# Fitting a minibinder to GreB, swap by swap

A surface that mixes greasy and charged side chains poses a chemical problem: a binder must cover the hydrophobic groups without stranding the charges away from water or a partner. This site on the transcription elongation factor GreB is such a surface, spread over strands, loops and a little helix.

GreB target sequence: MSRYRPPRTAGTPLITPEGAARLRAELHELWHVRRPQVTQAVSEAAALGDRSENAEYIYGKKMLREIDSRVRFLRKRLENLKVVGERPADPNRVYFGAWVTLEDEDGEQARYRIVGPDELDLRNNQISIDSPLARALVGKELDAEVLVRTPAGEKLWFVVEIEYPPAP

Starting minibinder, 72 residues: MSEKERAEAIMKKIALNMPFPGLDKESMKKVIELEDKVDEFESVEELKKEAEELGLGALAEQSIKEVEKELQ

This is the structural model for those sequences.
Amino acid sequence: MSRYRPPRTAGTPLITPEGAARLRAELHELWHVRRPQVTQAVSEAAALGDRSENAEYIYGKKMLREIDSRVRFLRKRLENLKVVGERPADPNRVYFGAWVTLEDEDGEQARYRIVGPDELDLRNNQISIDSPLARALVGKELDAEVLVRTPAGEKLWFVVEIEYPPAP
Amino acid sequence: MSEKERAEAIMKKIALNMPFPGLDKESMKKVIELEDKVDEFESVEELKKEAEELGLGALAEQSIKEVEKELQ
């Protein structure tokens, strides 16, 4: 008898309040809206007979398996996640939830928020606490140095701002 | 796990492993471009080929290795 093991790639179990709300909304949508719709579509395909319904039936059953897999993951993940919304005791040091501004020797700036792995979003400047950059930043204070190697060479960056969003 | 599913897992790992997003804005744009294409890949080899064309070959190879290790 095979034993199911949870995926090892789930990551550090920390999330922001807004990230948790987003995962809960996804779970609600999948379970209460999407799954009933697909279940109904599969039932209708099965009732129509043998030819075109086989493709729609097979496709719908695949979608149900994918929905159920995602729902199981989200339920388990949300049980294990710690929602971190309060500001840290030492706001002058980089921790989870911080917006961190970095500046190089030429005055170029980059600004990122350290969030949970379930919230990684490069387009919106959110980096995972499990990422290489976040690992290099956690524990740093204002004016700390971070040495960055890029294809153009090594470049020195400084932590010039640490900001935590307001507590709810 | 299908080849398509493996490619998707590897793409998530590429985004995680990007060493300095925002500090190398050109590379970040290329990772985002690769991510936007992930649904088009039917195999790990297709993802790897596109990543190499974008200059992300080392990042992709690291991420492939890590996902393969995690699936053992």

All structures and outcomes here are computed, and none is measured in an experiment. Each mutant is built on and compared with the baseline, the best design so far.

## p.Leu16Phe and p.Phe20His

Here p.Leu16Phe and p.Phe20His are examined. Predicted binding is essentially unaffected, so the baseline stays. In binder helix 1, Leu16 rests against GreB Asp130 and Ser131, and phenylalanine also reaches Ser128 and Pro132. In the binder loop, His20 replaces a loosely engaged ring, touching GreB Thr150 and making a backbone hydrogen bond to Tyr112. Extra contacts need not bring a gain.

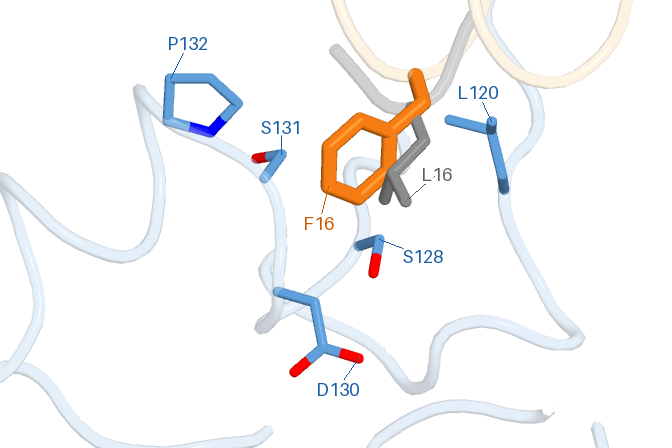
The p.Leu16Phe swap, with the old side chain gray, the new one orange, and GreB residues including Ser128, Asp130 and Ser131 blue. Throughout, dashed lines are the polar contacts of just the one model drawn; the text counts only contacts that most of the models share.

## p.Lys12Tyr

Honestly, the p.Lys12Tyr mutant looks like a large improvement in the model, and it becomes the baseline. Lys12 in binder helix 1 has no stable partner, whereas tyrosine lies against GreB Pro7 and Leu120 and hydrogen-bonds to the Pro117 backbone. The binder shifts, bringing its Ala15 onto GreB Leu122. Tyrosine probably suits this spot because its ring covers nonpolar surface while its hydroxyl satisfies a backbone group.

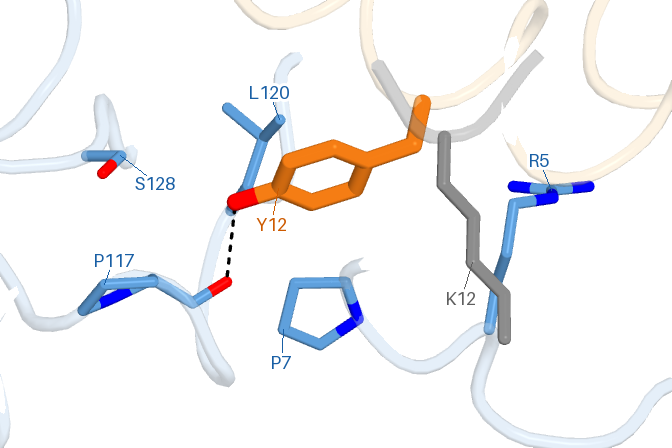
The p.Lys12Tyr swap beside GreB Pro7, Pro117 and Leu120.

## p.Met18Phe

In the binder, p.Met18Phe is expected to leave affinity for GreB about the same, and it is not kept. Met18 in the binder loop only grazes GreB Leu122, while phenylalanine settles against it. That leucine already meets other binder side chains, so further cover may add little.

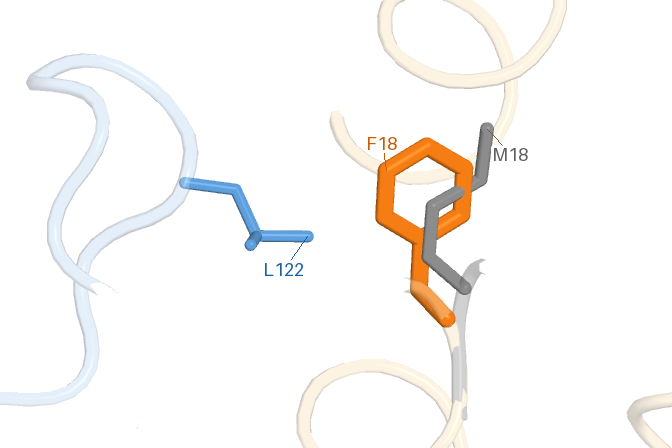
The p.Met18Phe swap beside GreB Leu122.

## p.Tyr12Met and p.Leu23Thr

The predicted outcome of p.Tyr12Met with p.Leu23Thr is a large loss of engagement. Binder Met12 touches GreB Arg5 but gives up the tyrosine's packing and hydrogen bond. In the binder loop, Leu23 sits on GreB Ala110 and Trp157, whereas the smaller, more polar threonine finds no lasting contact. Either loss could be responsible, and the baseline stays.

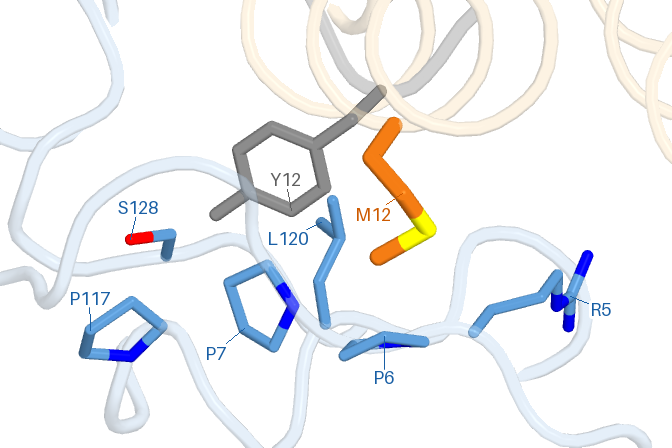
The p.Tyr12Met swap near GreB Arg5, Pro7, Pro117 and Leu120.

## p.Met11Tyr and p.Leu23Glu

Here p.Met11Tyr and p.Leu23Glu are examined. Predicted binding is greatly diminished, and both are dropped. The mutant cannot be placed reliably on the target, so its contacts are unknown. In the baseline, Met11 of helix 1 merely brushes GreB Arg5. A charge against GreB Ala110 and Trp157 is plausibly costly, but the swaps cannot be separated.

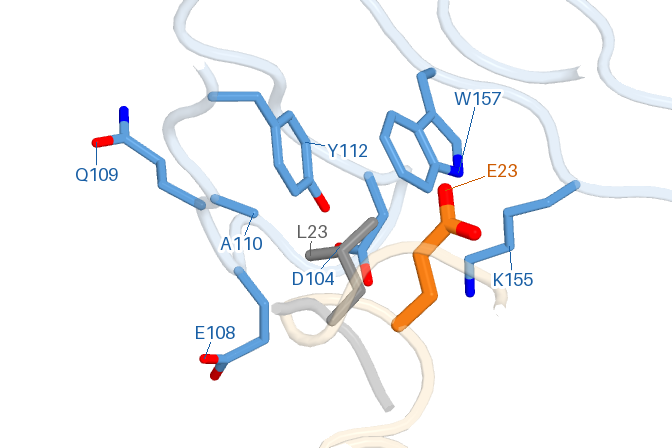
The p.Leu23Glu swap, with the mutant laid onto the earlier pose, near GreB Ala110 and Trp157.

## p.Tyr12Met and p.Pro21Ile

The mutant carrying p.Tyr12Met and p.Pro21Ile looks like a long step backward in the prediction and is set aside. Pro21 in the binder loop nestles against GreB Tyr112 and Leu133, with a backbone hydrogen bond to Tyr112; isoleucine only skims GreB Thr150. Binder Met12 holds nothing steadily, and the binder moves. Proline's rigidity may shape the loop, though the missing tyrosine confounds that reading.

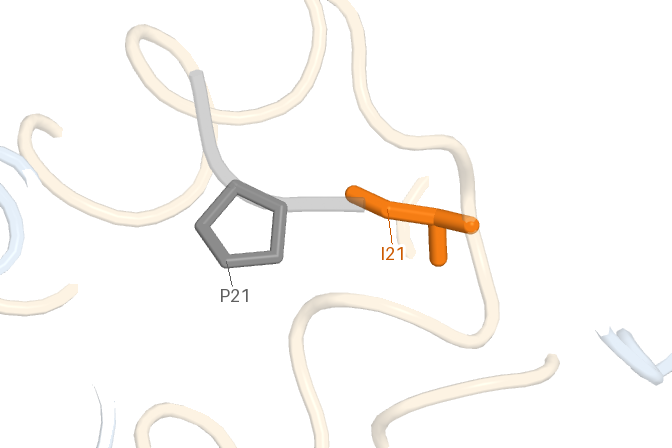
The p.Pro21Ile swap, with the old binder laid onto the new pose and no GreB residue close enough to draw.

## p.Ile32Asp

In the binder, p.Ile32Asp is expected to lower affinity sharply, so isoleucine stays. From binder helix 2, Ile32 leans on GreB Leu122 and Arg123. Aspartate forms a salt bridge with that arginine but leaves the leucine, as does binder Val31, while binder Ala15 loses GreB Leu120. The short, charged side chain may be hard to accommodate without disturbing nearby packing.

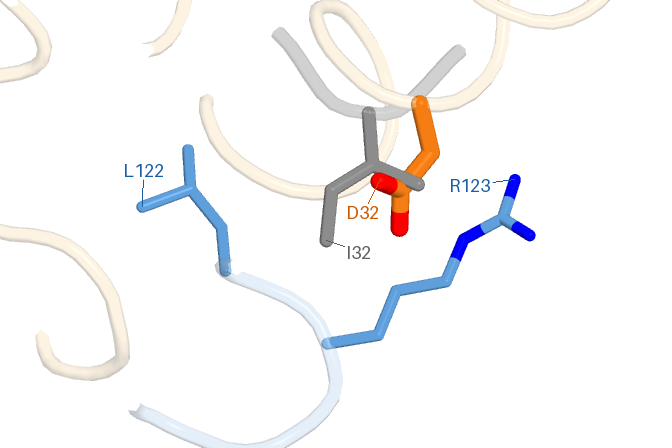
The p.Ile32Asp swap beside GreB Leu122 and Arg123.

## p.Leu16Glu and p.Leu23Phe

The computed outcome of p.Leu16Glu with p.Leu23Phe is improved engagement, and both enter the baseline. Binder Phe23 keeps GreB Ala110 and Trp157 and spreads across the strands to Leu102, Asp104, Gln109 and Tyr112, a surface that seems to suit a flat ring. Binder Glu16 gains a hydrogen bond to GreB Ser128, although it sits near the like charge of Asp130. Binder Ala15 slips off GreB Leu120. Neither swap can take sole credit.

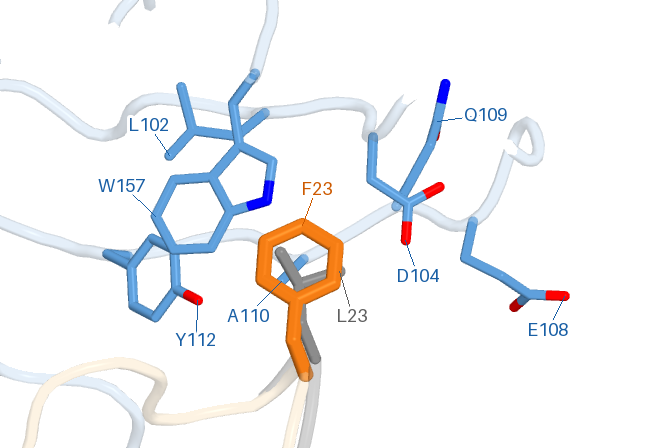
The p.Leu23Phe swap among GreB Leu102, Ala110, Tyr112 and Trp157.

## p.Phe20Ile and p.Gly22Tyr

Here p.Phe20Ile and p.Gly22Tyr are examined. Modelled binding is diminished, and neither is kept. Binder position 20 leaves GreB Thr150, Lys155 and Trp157 for Tyr112 and Leu133, while binder Tyr22 takes over the Thr150 contact. In the shifted pose, binder Pro21 loses its hydrogen bond and Phe23 some of its packing. The rearranged loop apparently gives up more than it gains.

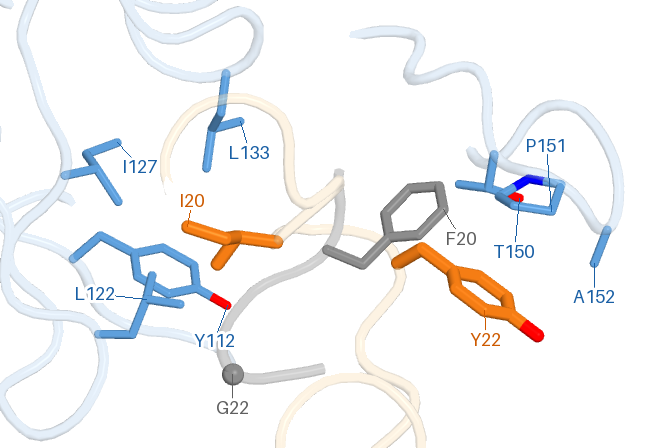
The p.Phe20Ile and p.Gly22Tyr swaps near GreB Tyr112, Leu133 and Thr150.

## p.Glu16Ser

Honestly, the p.Glu16Ser mutant looks like a step backward in the model, so glutamate remains. Serine makes only glancing contacts and lacks the hydrogen bond to GreB Ser128. Binder Phe20 also loses GreB Thr150, though binder Met18 gains Leu122 on the target. Glutamate's reach seems to outweigh any repulsion from GreB Asp130.

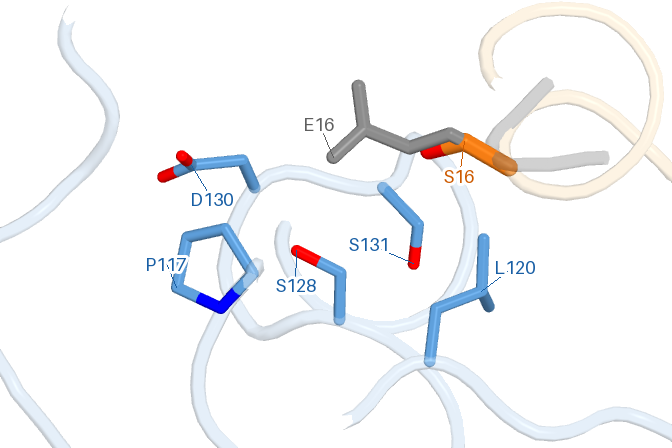
The p.Glu16Ser swap near GreB Ser128, Asp130 and Ser131.

## p.Phe20Glu and p.Met28Gln

Together, p.Phe20Glu and p.Met28Gln are expected to raise affinity, and both join the baseline. Binder Glu20 preserves the ring's contacts with GreB Thr150, Lys155 and Trp157 and adds a salt bridge to the lysine. In binder helix 2, position 28 trades packing against GreB Leu122 for a hydrogen bond to its backbone. Binder Met18 and Pro19 also settle onto GreB Leu122 and Pro151, respectively. Either new polar pairing could explain the gain.

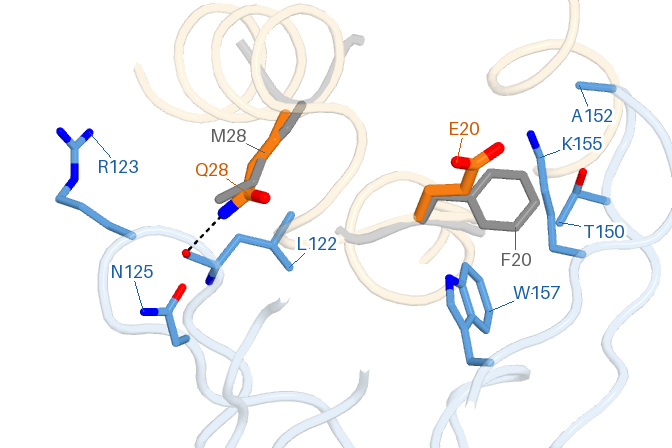
The p.Phe20Glu and p.Met28Gln swaps near GreB Leu122, Thr150, Lys155 and Trp157.

## p.Phe23Trp

The predicted outcome of p.Phe23Trp for engagement of GreB is a loss, leaving the baseline unchanged. Tryptophan abandons the strand patch and scarcely reaches GreB Thr150. The binder shifts, and its Glu35 gains a salt bridge to GreB Arg3 while its Pro19 and Glu20 lose packing. The double ring is probably too bulky for phenylalanine's seat.

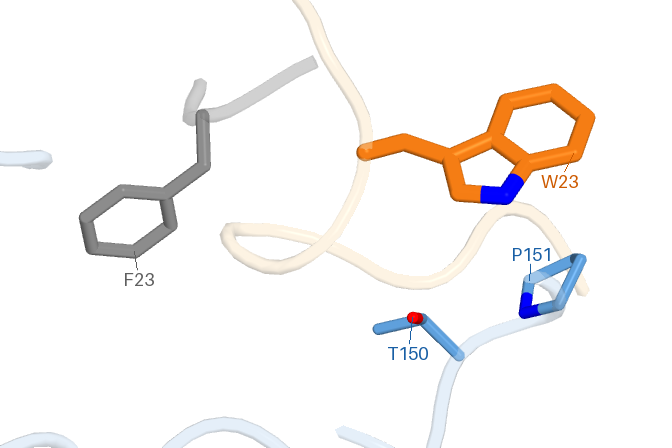
The p.Phe23Trp swap near GreB Thr150 and Pro151, with the old binder laid onto the new pose.

## p.Gly22Tyr

Here p.Gly22Tyr is examined alone. Predicted binding is diminished, so glycine stays. Binder Gly22 lightly touches GreB Ala110 and Tyr112, but tyrosine finds no steady partner. As the pose changes, binder Gln28 gains hydrogen bonds to GreB Tyr112 and Asn125, while binder Glu16 loses its bond to GreB Ser128. The loop may need glycine's small size or backbone freedom.

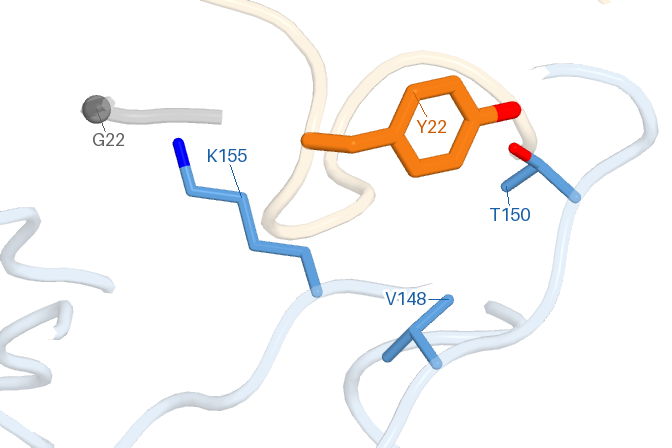
The p.Gly22Tyr swap near GreB Val148, Thr150 and Lys155, with the old binder laid onto the new pose.

## p.Phe23Asn

The p.Phe23Asn mutant looks like a setback in the prediction and is dropped. Of the whole strand patch, asparagine retains only GreB Trp157, and binder Glu20 loses its packing against GreB Lys155 and Trp157. A small polar amide seems unable to replace the ring's broad hydrophobic face.

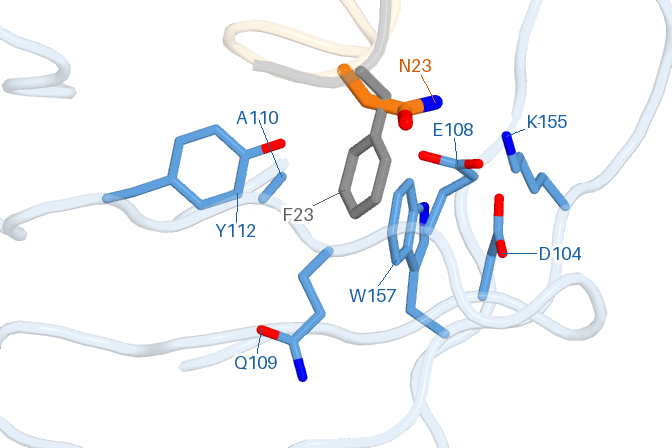
The p.Phe23Asn swap near GreB Ala110, Tyr112 and Trp157.

## p.Ala15Val and p.Phe23Trp

In the binder, p.Ala15Val with p.Phe23Trp is expected to lower affinity greatly, and neither is adopted. Valine in helix 1 touches GreB Leu120 just as alanine does. Tryptophan again leaves the strands, now for GreB Pro151, and binder Pro21 loses its hydrogen bond to GreB Tyr112 as binder Glu20 gains one. The drop exceeds that for tryptophan alone, but valine's own contacts do not explain why.

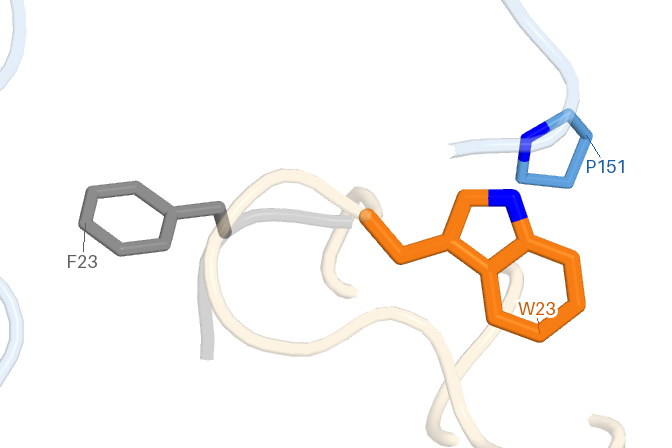
The p.Phe23Trp swap beside GreB Pro151, with the old binder laid onto the new pose.

## p.Ile32Glu and p.Asp39Ser

The computed outcome of p.Ile32Glu with p.Asp39Ser is no real change in engagement, so the baseline stands. In binder helix 2, Ser39 gives up only a faint contact with GreB Arg3. Like aspartate earlier, binder Glu32 forms a salt bridge with GreB Arg123 while it and binder Val31 lose GreB Leu122. That lost packing alone therefore seems insufficient to explain aspartate's penalty. Glutamate's extra length may permit a more comfortable bridge, or the serine may compensate.

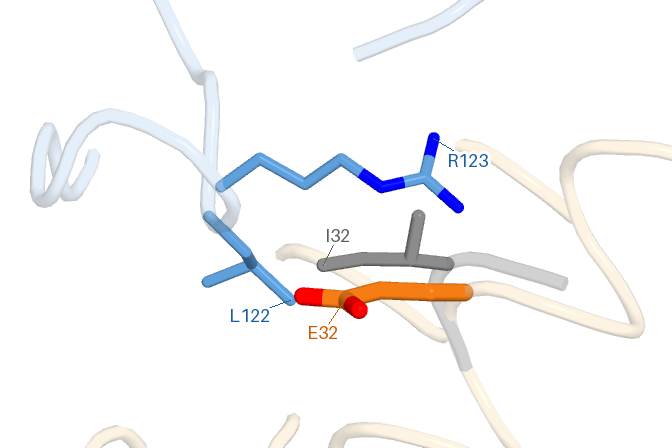
The p.Ile32Glu swap beside GreB Leu122 and Arg123.

## What GreB wants from a binder

The best design carries p.Lys12Tyr, p.Leu16Glu, p.Phe20Glu, p.Leu23Phe and p.Met28Gln. Its interface is confidently modelled, and it is predicted to bind far better than the starting design.

Final sequence: MSEKERAEAIMYKIAENMPEPGFDKESQKKVIELEDKVDEFESVEELKKEAEELGLGALAEQSIKEVEKELQ

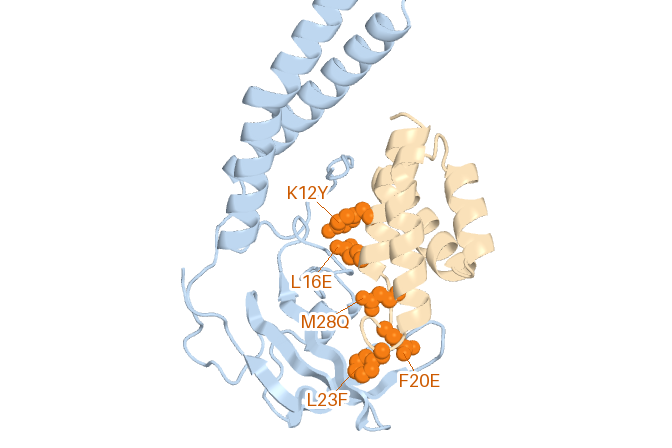
The whole final complex, with GreB pale blue, the binder pale orange and the side chains that differ from the start as orange spheres.

The predictions favor aromatic anchors on the binder: Tyr12 against GreB Leu120 and the Pro117 backbone, and Phe23 across the target's strands. Between them, they favor a glutamate at 16 that reaches GreB Ser128, and a loop that retains Pro21 and Gly22, although the proline is never tested alone. Binder Glu20 and Gln28 are favored as a pair, meeting GreB Lys155 and the Leu122 backbone. Binder position 32 suits isoleucine and appears to tolerate glutamate.

The predictions argue against aspartate at 32, serine at 16, tyrosine at 22, and either a polar side chain or an oversized ring at 23. More broadly, they favor new contacts that leave the existing anchors seated.